A nanobody against a phage gp6-like head-tail connector protein

The target is the phage gp6-like head-tail connector protein from Clostridium: MDLEQVKKFLRVDFSEDDTYITLLIDVAKEYIVDAVGKYDETSARYKLLLFNIVSTLYENRQYTIDRSNEKVAYTLKSIILQLQL

The starting nanobody, numbered sequentially along its chain, is: QVQLQESGGGLVQAGGSLRLSCAASGSSSSFYSMGWYRQAPGKEREFVAAILRSGGTFYADSVKGRFTISRDNAKNTVYLQMNSLKPEDTAVYYCAVLESSYSFRFYWGQGTQVTVSS

A model of the two together, with the target as the first chain:
């Protein structure tokens, strides 16, 4: 997953957050490997999972992000469980 | 449930050093990421540095080469060694941790003031 693809998904067109977004990509991959056992860069489902994790984490850097973002977390858990089968 | 305790902030002259610490306590024993953000008056909170459970480190361009992040996983503590401080580094510094769980929860400290006088 390259930085420019993730930036397009996030609708970020500036470079000031590039290092932070790169961190979030690596965090998302670690999380996916922990949860599923691998990360497959060619899989649309893995890409969608990574995009959603990075988007959630990127929004959370804003102090206004609600700690009870439970609907997003539940959706991510559901995708993860499906990938583990 | 996760409580963060920051320390090490203060007033320092330009060119000086400070070491920030943030100890995490609560029900969780591990974190994917531990790091530091900062917010100057009238500005948005910005990323400073982070360290992954695997040991990988990330730094904002503005602090690279001057700041060093480290973590002690046994103590769930993250450190930020800040050297060659500049007045531009003046801000409230917030510890942030990403809990290793399906919830993707960030936890934030209350912040510690760092003031660098010219």
């Amino acid at each position: 997953m390259d930085l420019e693809q993730v930036k397009k998904f996030l609708r970020v067109d500036f470079s000031e957050d590039d290092t932070y977004i790169t961190l979030l990509i690596d965090v998302a991959k670690e999380y996916i490997v922990d949860a599923v056992g691998k990360y497959d860069e060619t899989s649309a489902r893995y890409k969608l999972l990574l995009f959603n994790i990075v988007s959630t984490l990127y929004e959370n850097r804003q102090y206004t992000i609600d700690r009870s973002n439970e609907k997003v977390a539940y959706t991510l858990k559901s995708i993860i469980l499906q990938l583990q089968l | 449930q996760v409580q963060l305790q920051e320390s090490g902030g203060g007033l320092v002259q330009a060119g000086g050093s400070l070491r920030l610490s943030c100890a995490a306590s609560g029900s969780s024993s591990s974190f994917y990421s531990m790091g530091w953000y900062r917010q100057a008056p009238g500005k948005e909170r910005e990323f400073v540095a982070a360290i992954l459970r695997s040991g990988g480190t990330f730094y904002a361009d503005s602090v690279k080469g001057r700041f060093t992040i480290s973590r002690d996983n046994a103590k769930n503590t993250v450190y930020l060694q800040m050297n060659s401080l500049k007045p531009e580094d003046t801000a409230v510094y917030y510890c942030a941790v990403l809990e290793s769980s399906y919830s993707f929860r960030f936890y934030w400290g209350q912040g510690t003031q760092v003031t660098v006088s010219s």

All structures and effects described here are predictions from a structural model, and none has been measured.

The first step puts phenylalanine in place of the binder's Ser103, in CDR3, and computed binding stays about level. The serine only grazes the target's Ala73. The variant has no reliable pose, so there is no telling whether the ring finds a partner. The starting design remains the best design so far.

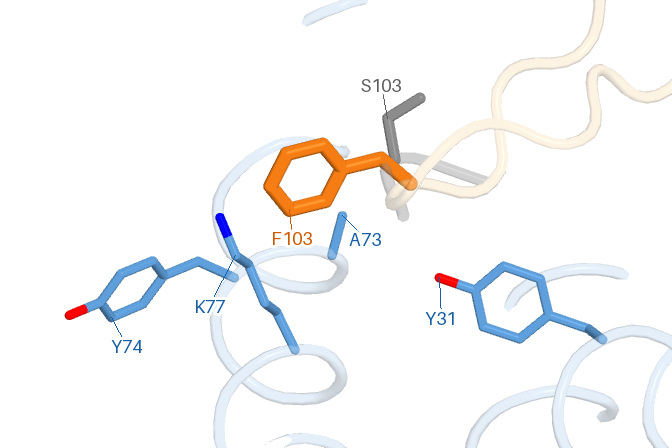
Phenylalanine in place of Ser103 near the target's Tyr31, Ala73 and Lys77, with the old side chain gray, the new one orange and target residues blue. Each close-up shows one of several predicted models, with close polar atoms joined by dashes; the text counts only contacts that most of the models share.

With arginine in place of Ser33, in CDR1, computed binding goes down. The serine lightly touches the target's Val27, and the variant cannot be placed with confidence. A long, charged side chain probably fits poorly against this nonpolar spot. Serine stays.

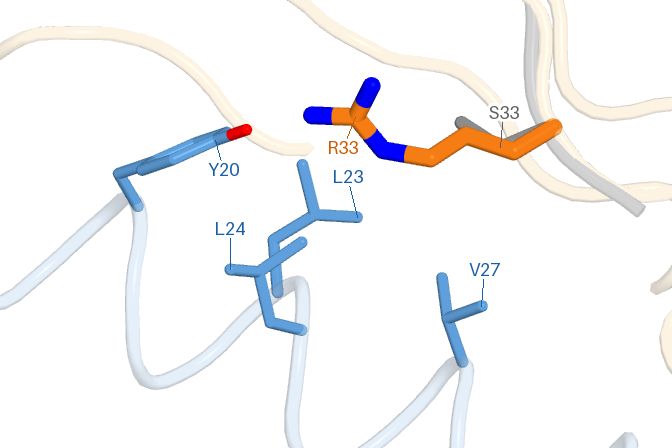
Arginine in place of Ser33, laid onto the earlier pose, near the target's Tyr20, Leu23 and Val27.

Leucine in place of Phe58, in CDR2, makes the modelled interface deteriorate. The phenylalanine lies against the target's Thr22, Leu23 and Asp26, while the leucine variant's pose is uncertain. Both side chains are hydrophobic, which suggests that the ring's broad, flat shape matters. The edit is dropped.

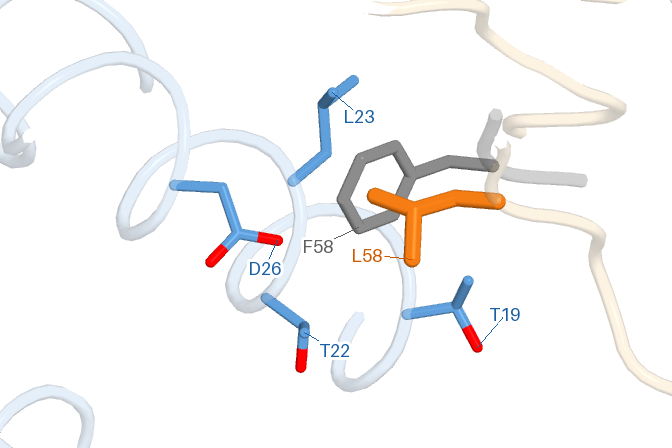
Leucine in place of Phe58, with the target's Thr19, Thr22, Leu23 and Asp26.

The next step combines tyrosine in place of Phe58 with tryptophan in place of Phe106, in CDR3, and computed binding goes up. Tyrosine keeps the old ring's contacts, reaches the target's Thr19 and hydrogen bonds to its Asp26, a natural partner for a hydroxyl. Tryptophan stays against the target's Leu57 but gives up Asn60. Elsewhere, the binder's Arg53 gains a salt bridge to the target's Glu30, and its Arg105 a hydrogen bond to the backbone of the target's Asp66. Neither edit can be credited alone, and both are carried forward.

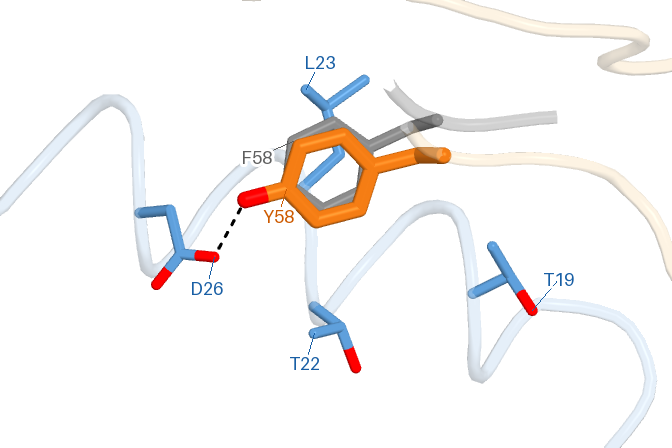
Tyrosine in place of Phe58, with the target's Thr19, Thr22, Leu23 and Asp26.

Leucine in place of Tyr102 and threonine in place of Phe104, both in CDR3, leave computed binding essentially unchanged. Leucine still rests on the target's Tyr31 and adds a backbone hydrogen bond to it. Threonine also keeps Tyr31 but loses the ring's contacts with the target's Ile53, Leu57 and Leu76. The binder's Arg105 loses its hydrogen bond, while its Arg45 meets the target's Tyr63 and its Trp106 bonds to the backbone of the target's Leu57. Gains and losses may cancel, and neither edit is kept.

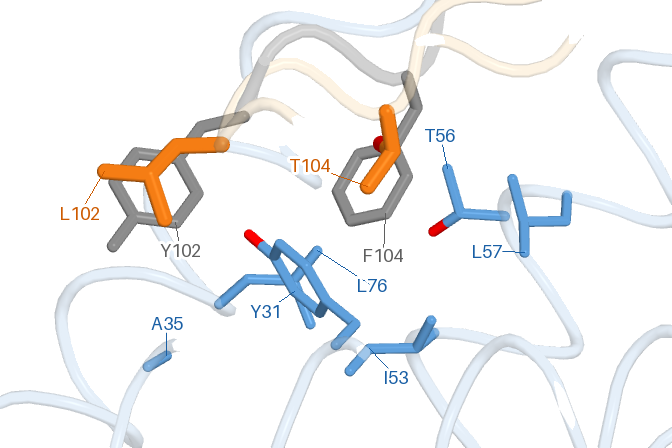
Threonine in place of Phe104 and leucine in place of Tyr102, near the target's Tyr31, Ile53, Leu57 and Leu76.

Glutamate in place of Arg53 in CDR2, with glutamine in place of Ser103 and alanine in place of Arg105, also leaves the modelled interface about as it was. Arg53 forms salt bridges with the target's Glu30 and Asp34, whereas glutamate, sharing their charge, finds no lasting partner. Position 103 remains barely in contact. Alanine trades the bond to the target's Asp66 for packing on Ile65, and the binder's Trp108 gains a hydrogen bond to the backbone of the target's Arg61. Those salt bridges seem dispensable in this combination, but the edits are not adopted.

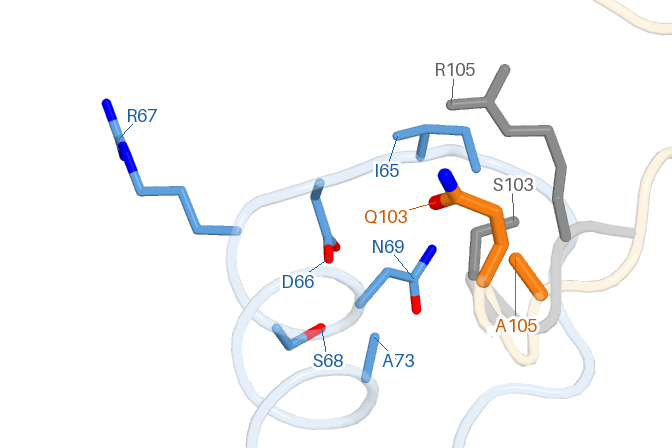
Alanine in place of Arg105 and glutamine in place of Ser103, near the target's Ile65, Asp66, Asn69 and Ala73.

When phenylalanine goes in place of Leu98, in CDR3, the modelled interface improves. Leucine reaches only the target's Leu57, while the ring spans Val27, Tyr31 and Leu57, apparently filling a hydrophobic space between the target's helices. The binder's Phe104 and Trp106 also pick up the target's Ile80 and Leu24, respectively, although Arg53 loses its bridge to the target's Glu30. This becomes the best design so far.

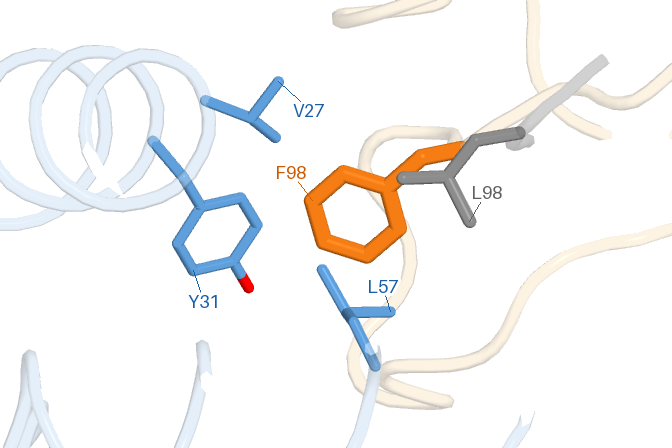
Phenylalanine in place of Leu98, with the target's Val27, Tyr31 and Leu57.

Glutamine in place of Phe104 sends computed binding sharply down. The amide hydrogen bonds to the target's Tyr31 and still touches Ala73, but Ile53, Leu76 and Ile80 are left behind. The binder's Tyr102 also loses the target's Ile80, and its Tyr37 and Trp106 lose hydrogen bonds to the target's Tyr20. Threonine was tolerated here in an earlier design, alongside another edit, so losing the ring may not be the whole explanation. A longer polar group may suit this greasy patch especially badly. Phenylalanine stays.

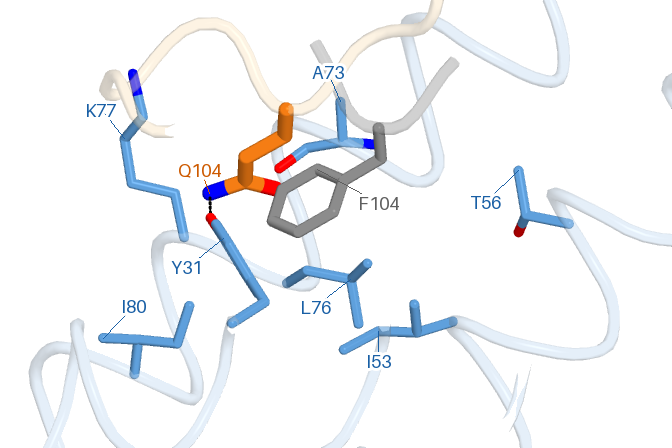
Glutamine in place of Phe104, near the target's Tyr31, Ile53, Leu76 and Ile80.

With glutamate in place of Tyr58, the modelled interface deteriorates severely. Tyrosine covers the target's Thr22, Leu23 and Asp26 and hydrogen bonds to the aspartate. The variant has no dependable pose, but removing the ring and bringing a negative charge near Asp26 are both plausible costs. The edit is discarded.

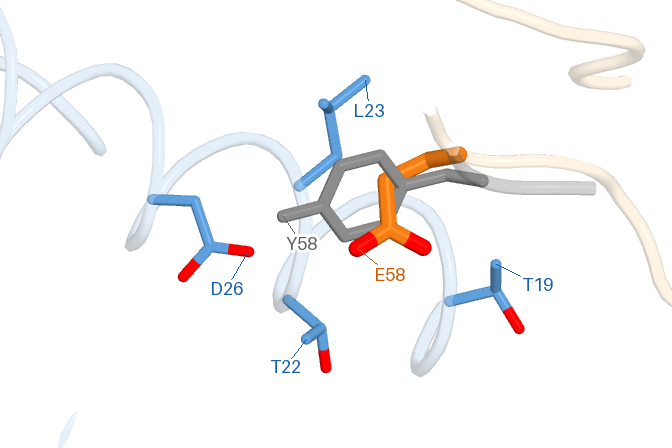
Glutamate in place of Tyr58, with the target's Thr19, Thr22, Leu23 and Asp26.

Asparagine in place of Ala50, in CDR2, makes computed binding go up. Both side chains sit against the target's Leu23. The new contacts appear in the binder's framework, where Tyr37 meets the target's Arg61 and Glu44 meets its Gln62. The nanobody may settle a little differently, though the local contacts do not explain the gain. Asparagine is carried forward.

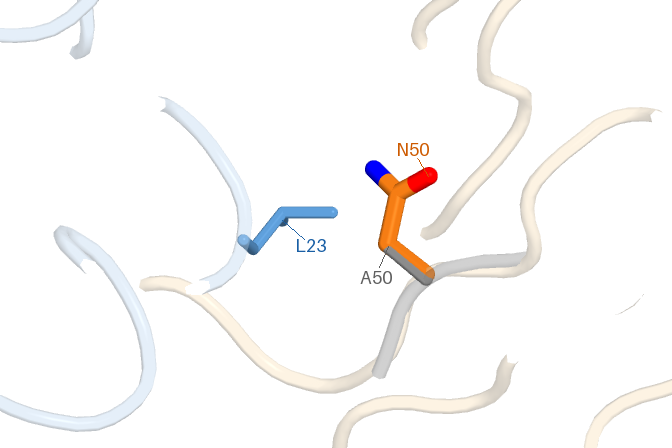
Asparagine in place of Ala50, beside the target's Leu23.

The following step puts glutamate in place of Asn50, lysine in place of Phe98 and valine in place of Phe104, and computed binding goes down steeply. The original residues cover the target's Leu23 and the hydrophobic surface around Val27, Tyr31, Leu57 and Leu76. The variant's pose is unresolved. Charges facing nonpolar surface and the loss of both rings could each contribute, and none of the edits is kept.

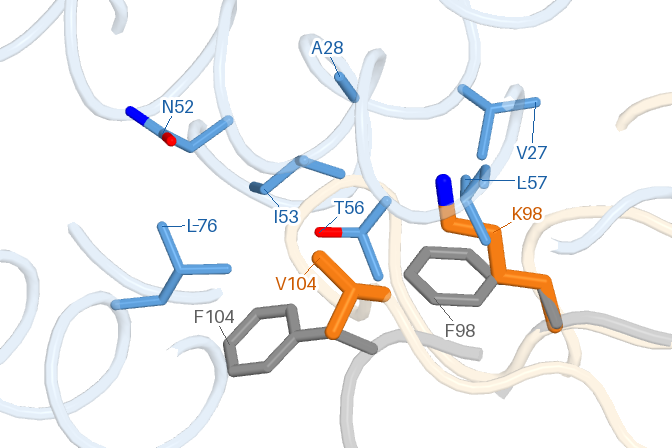
Valine in place of Phe104 and lysine in place of Phe98, laid onto the earlier pose, near the target's Val27, Ile53, Leu57 and Leu76.

Arginine in place of Ser100, in CDR3, improves the modelled interface. Serine merely brushes the target's Tyr31, whereas arginine reaches Asp34 and forms a salt bridge. The binder's neighbouring Ser101 also gains a backbone hydrogen bond to the target's Tyr31. The positive charge probably helps because it has an acidic partner within reach. This is now the best design so far.

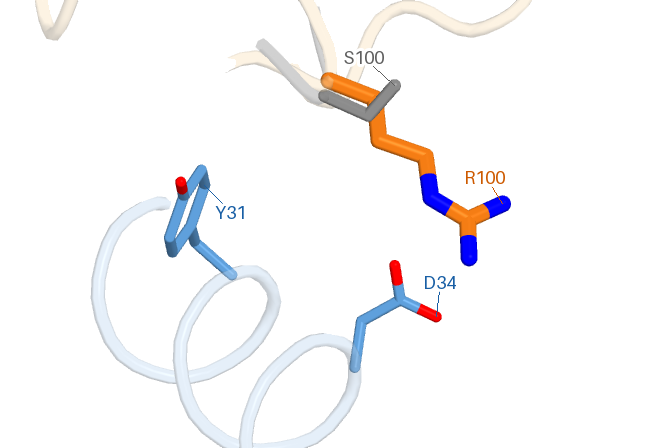
Arginine in place of Ser100, with the target's Tyr31 and Asp34.

With tyrosine in place of Arg100 and histidine in place of Arg105, computed binding goes down a long way. Tyrosine rests on the target's Tyr31 but gives up the salt bridge to Asp34. Histidine loses the bridge that Arg105 now makes to the target's Asp66, and only skims Leu57 and Asn60. The binder's Ser33 also loses the target's Val27, and its Trp106 a backbone hydrogen bond to the target's Asn60. The lost charge pairs are a likely cause, though their shares cannot be separated, and alanine at 105 was tolerated in an earlier combination. Both arginines stay.

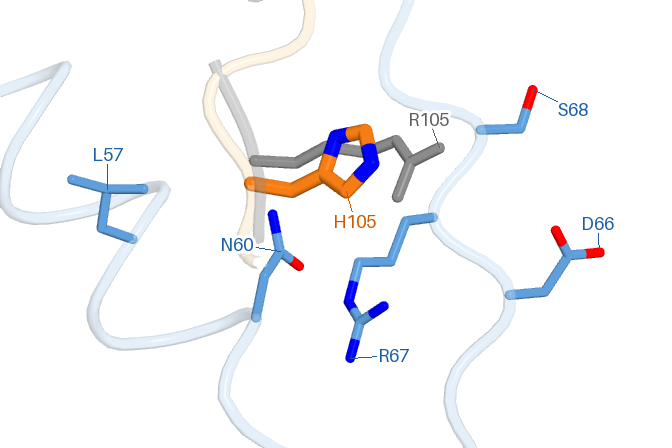
Histidine in place of Arg105, near the target's Leu57, Asn60 and Asp66.

Proline in place of Leu52 in CDR2, tryptophan in place of Phe98 and proline in place of Tyr102 together make the modelled interface deteriorate greatly. Leu52 lies on the target's Asp26, Val27 and Glu30, Phe98 on its Val27, Tyr31 and Leu57, and Tyr102 on its Lys77 and Ile80. No trustworthy pose emerges for the variant. Prolines may distort the loops, and tryptophan may be too bulky, but neither idea is tested alone. The edits are set aside.

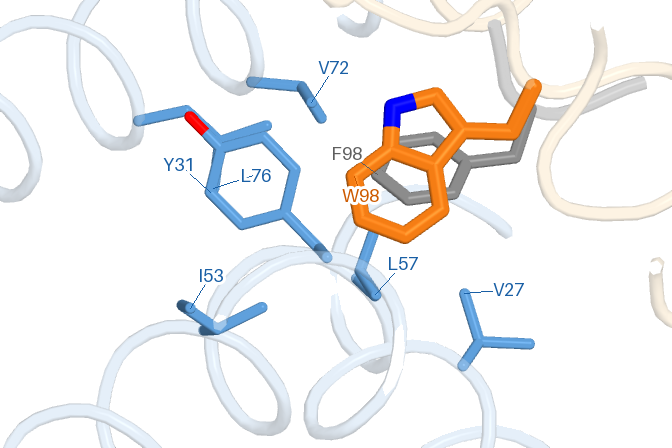
Tryptophan in place of Phe98, near the target's Val27, Tyr31, Ile53 and Leu57.

Next come phenylalanine in place of Tyr32 in CDR1, phenylalanine in place of Tyr59 in CDR2 and alanine in place of Glu99 in CDR3, and computed binding goes up. Phe32 keeps the packing on the target's Glu30, Tyr31 and Asp34 but loses the hydrogen bond to Asp34. Positions 59 and 99 barely reach the target's Thr19 and Tyr31, respectively, before or after. The contacts do not account for the gain, although removing a negative charge near an acidic surface could help. All three edits are carried forward.

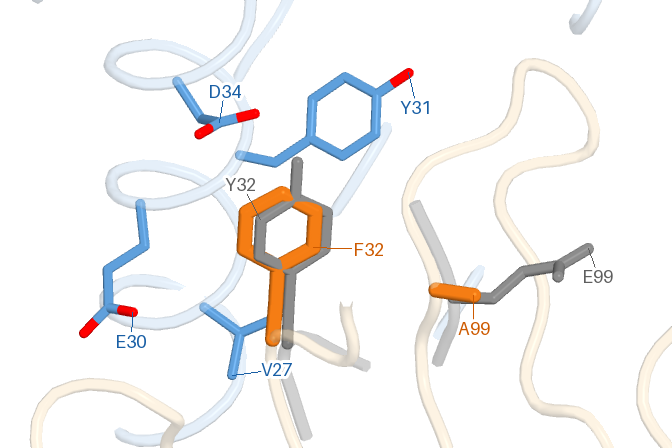
Phenylalanine in place of Tyr32 and alanine in place of Glu99, with the target's Val27, Glu30, Tyr31 and Asp34.

Asparagine in place of Tyr58, together with leucine in place of Phe98, brings computed binding far down. The edits remove the ring that lies on the target's Leu23 and bonds to Asp26, and the ring that spans its Val27, Tyr31 and Leu57. The variant's placement is uncertain, but the smaller side chains probably cover less of both sites. Neither is retained.

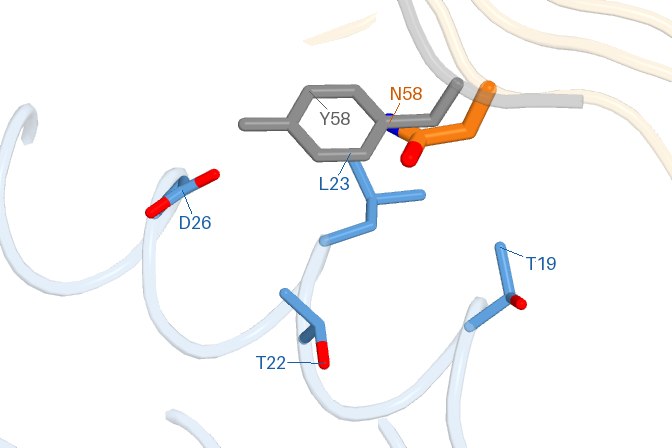
Asparagine in place of Tyr58, with the target's Thr19, Thr22, Leu23 and Asp26.

With arginine in place of Phe98 as the only edit, the modelled interface deteriorates badly. The ring's partners, the target's Val27, Tyr31 and Leu57, offer nothing to balance a positive charge. The variant has no credible pose, so the cost of burying that charge is an inference. Phenylalanine remains.

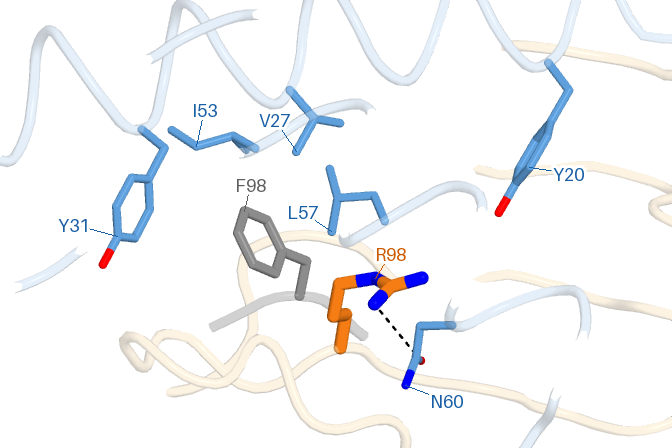
Arginine in place of Phe98, near the target's Val27, Tyr31 and Leu57.

Glutamate in place of Tyr58 is tried on the present design, and computed binding again goes down sharply. Tyrosine's packing on the target's Leu23 and its hydrogen bond to Asp26 give way to an uncertain pose. The intervening edits evidently do not make up for an acid here, and tyrosine stays.

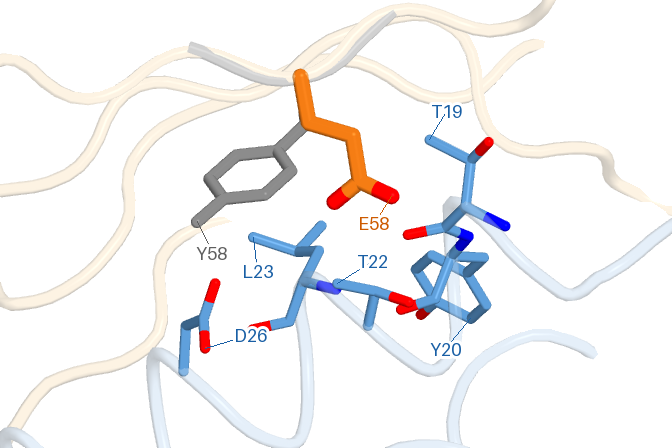
Glutamate in place of Tyr58, laid onto the earlier pose, near the target's Thr22, Leu23 and Asp26.

Isoleucine in place of Tyr58, methionine in place of Phe98 and alanine in place of Ser101 make the modelled interface deteriorate heavily. The rings that cover the target's Leu23 and its Val27, Tyr31 and Leu57 are gone, and the variant cannot be placed reliably. Ser101 bonds to the target's Tyr31 through its backbone, which alanine could also do, so the rings are the likelier cause. The edits are dropped.

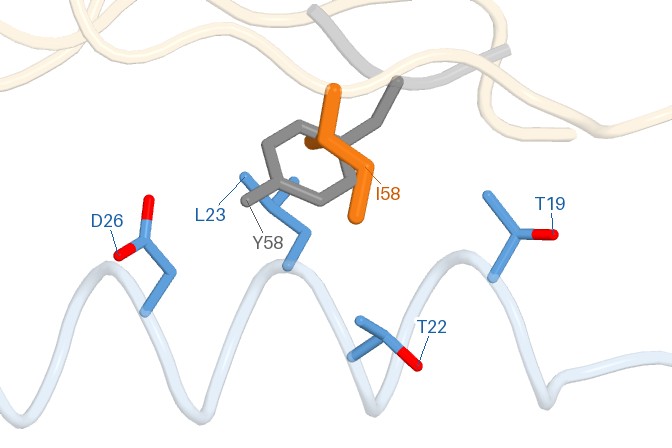
Isoleucine in place of Tyr58, with the target's Thr19, Thr22, Leu23 and Asp26.

The best design overall carries Phe32, Asn50, Tyr58, Phe59, Phe98, Ala99, Arg100 and Trp106. Its computed binding is far above that of the start, and its interface is predicted with confidence.

Its sequence is: QVQLQESGGGLVQAGGSLRLSCAASGSSSSFFSMGWYRQAPGKEREFVANILRSGGTYFADSVKGRFTISRDNAKNTVYLQMNSLKPEDTAVYYCAVFARSYSFRWYWGQGTQVTVSS

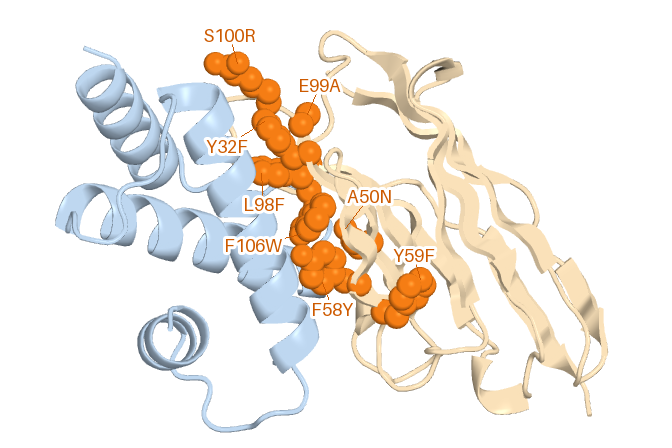
The whole final complex, with the target pale blue, the binder pale orange and side chains that differ from the start as orange spheres.

The predictions favor aromatic side chains over this target's hydrophobic helical face. Binder position 98 does best with phenylalanine against the target's Val27, Tyr31 and Leu57. Position 58 favors a ring on the target's Leu23, with tyrosine also able to bond to Asp26. Phe104 covers the target's Ile53, Leu76 and Ile80, though threonine passed in one combination. Trp106 and the framework's Tyr37 and Phe47 extend the packing across the target's Tyr20, Leu23, Leu24 and Leu57. Asparagine is preferred to alanine at binder position 50, for unclear reasons.

Around that core, the predictions favor positive charge where it can reach an acid, most clearly binder Arg100 with the target's Asp34. The binder's Arg53 and Arg105 also form salt bridges, with less evidence that they are needed. The things to avoid are arginine at binder positions 33 and 98, glutamate or leucine at 58, glutamine at 104, and giving up the rings at 58 and 98 together.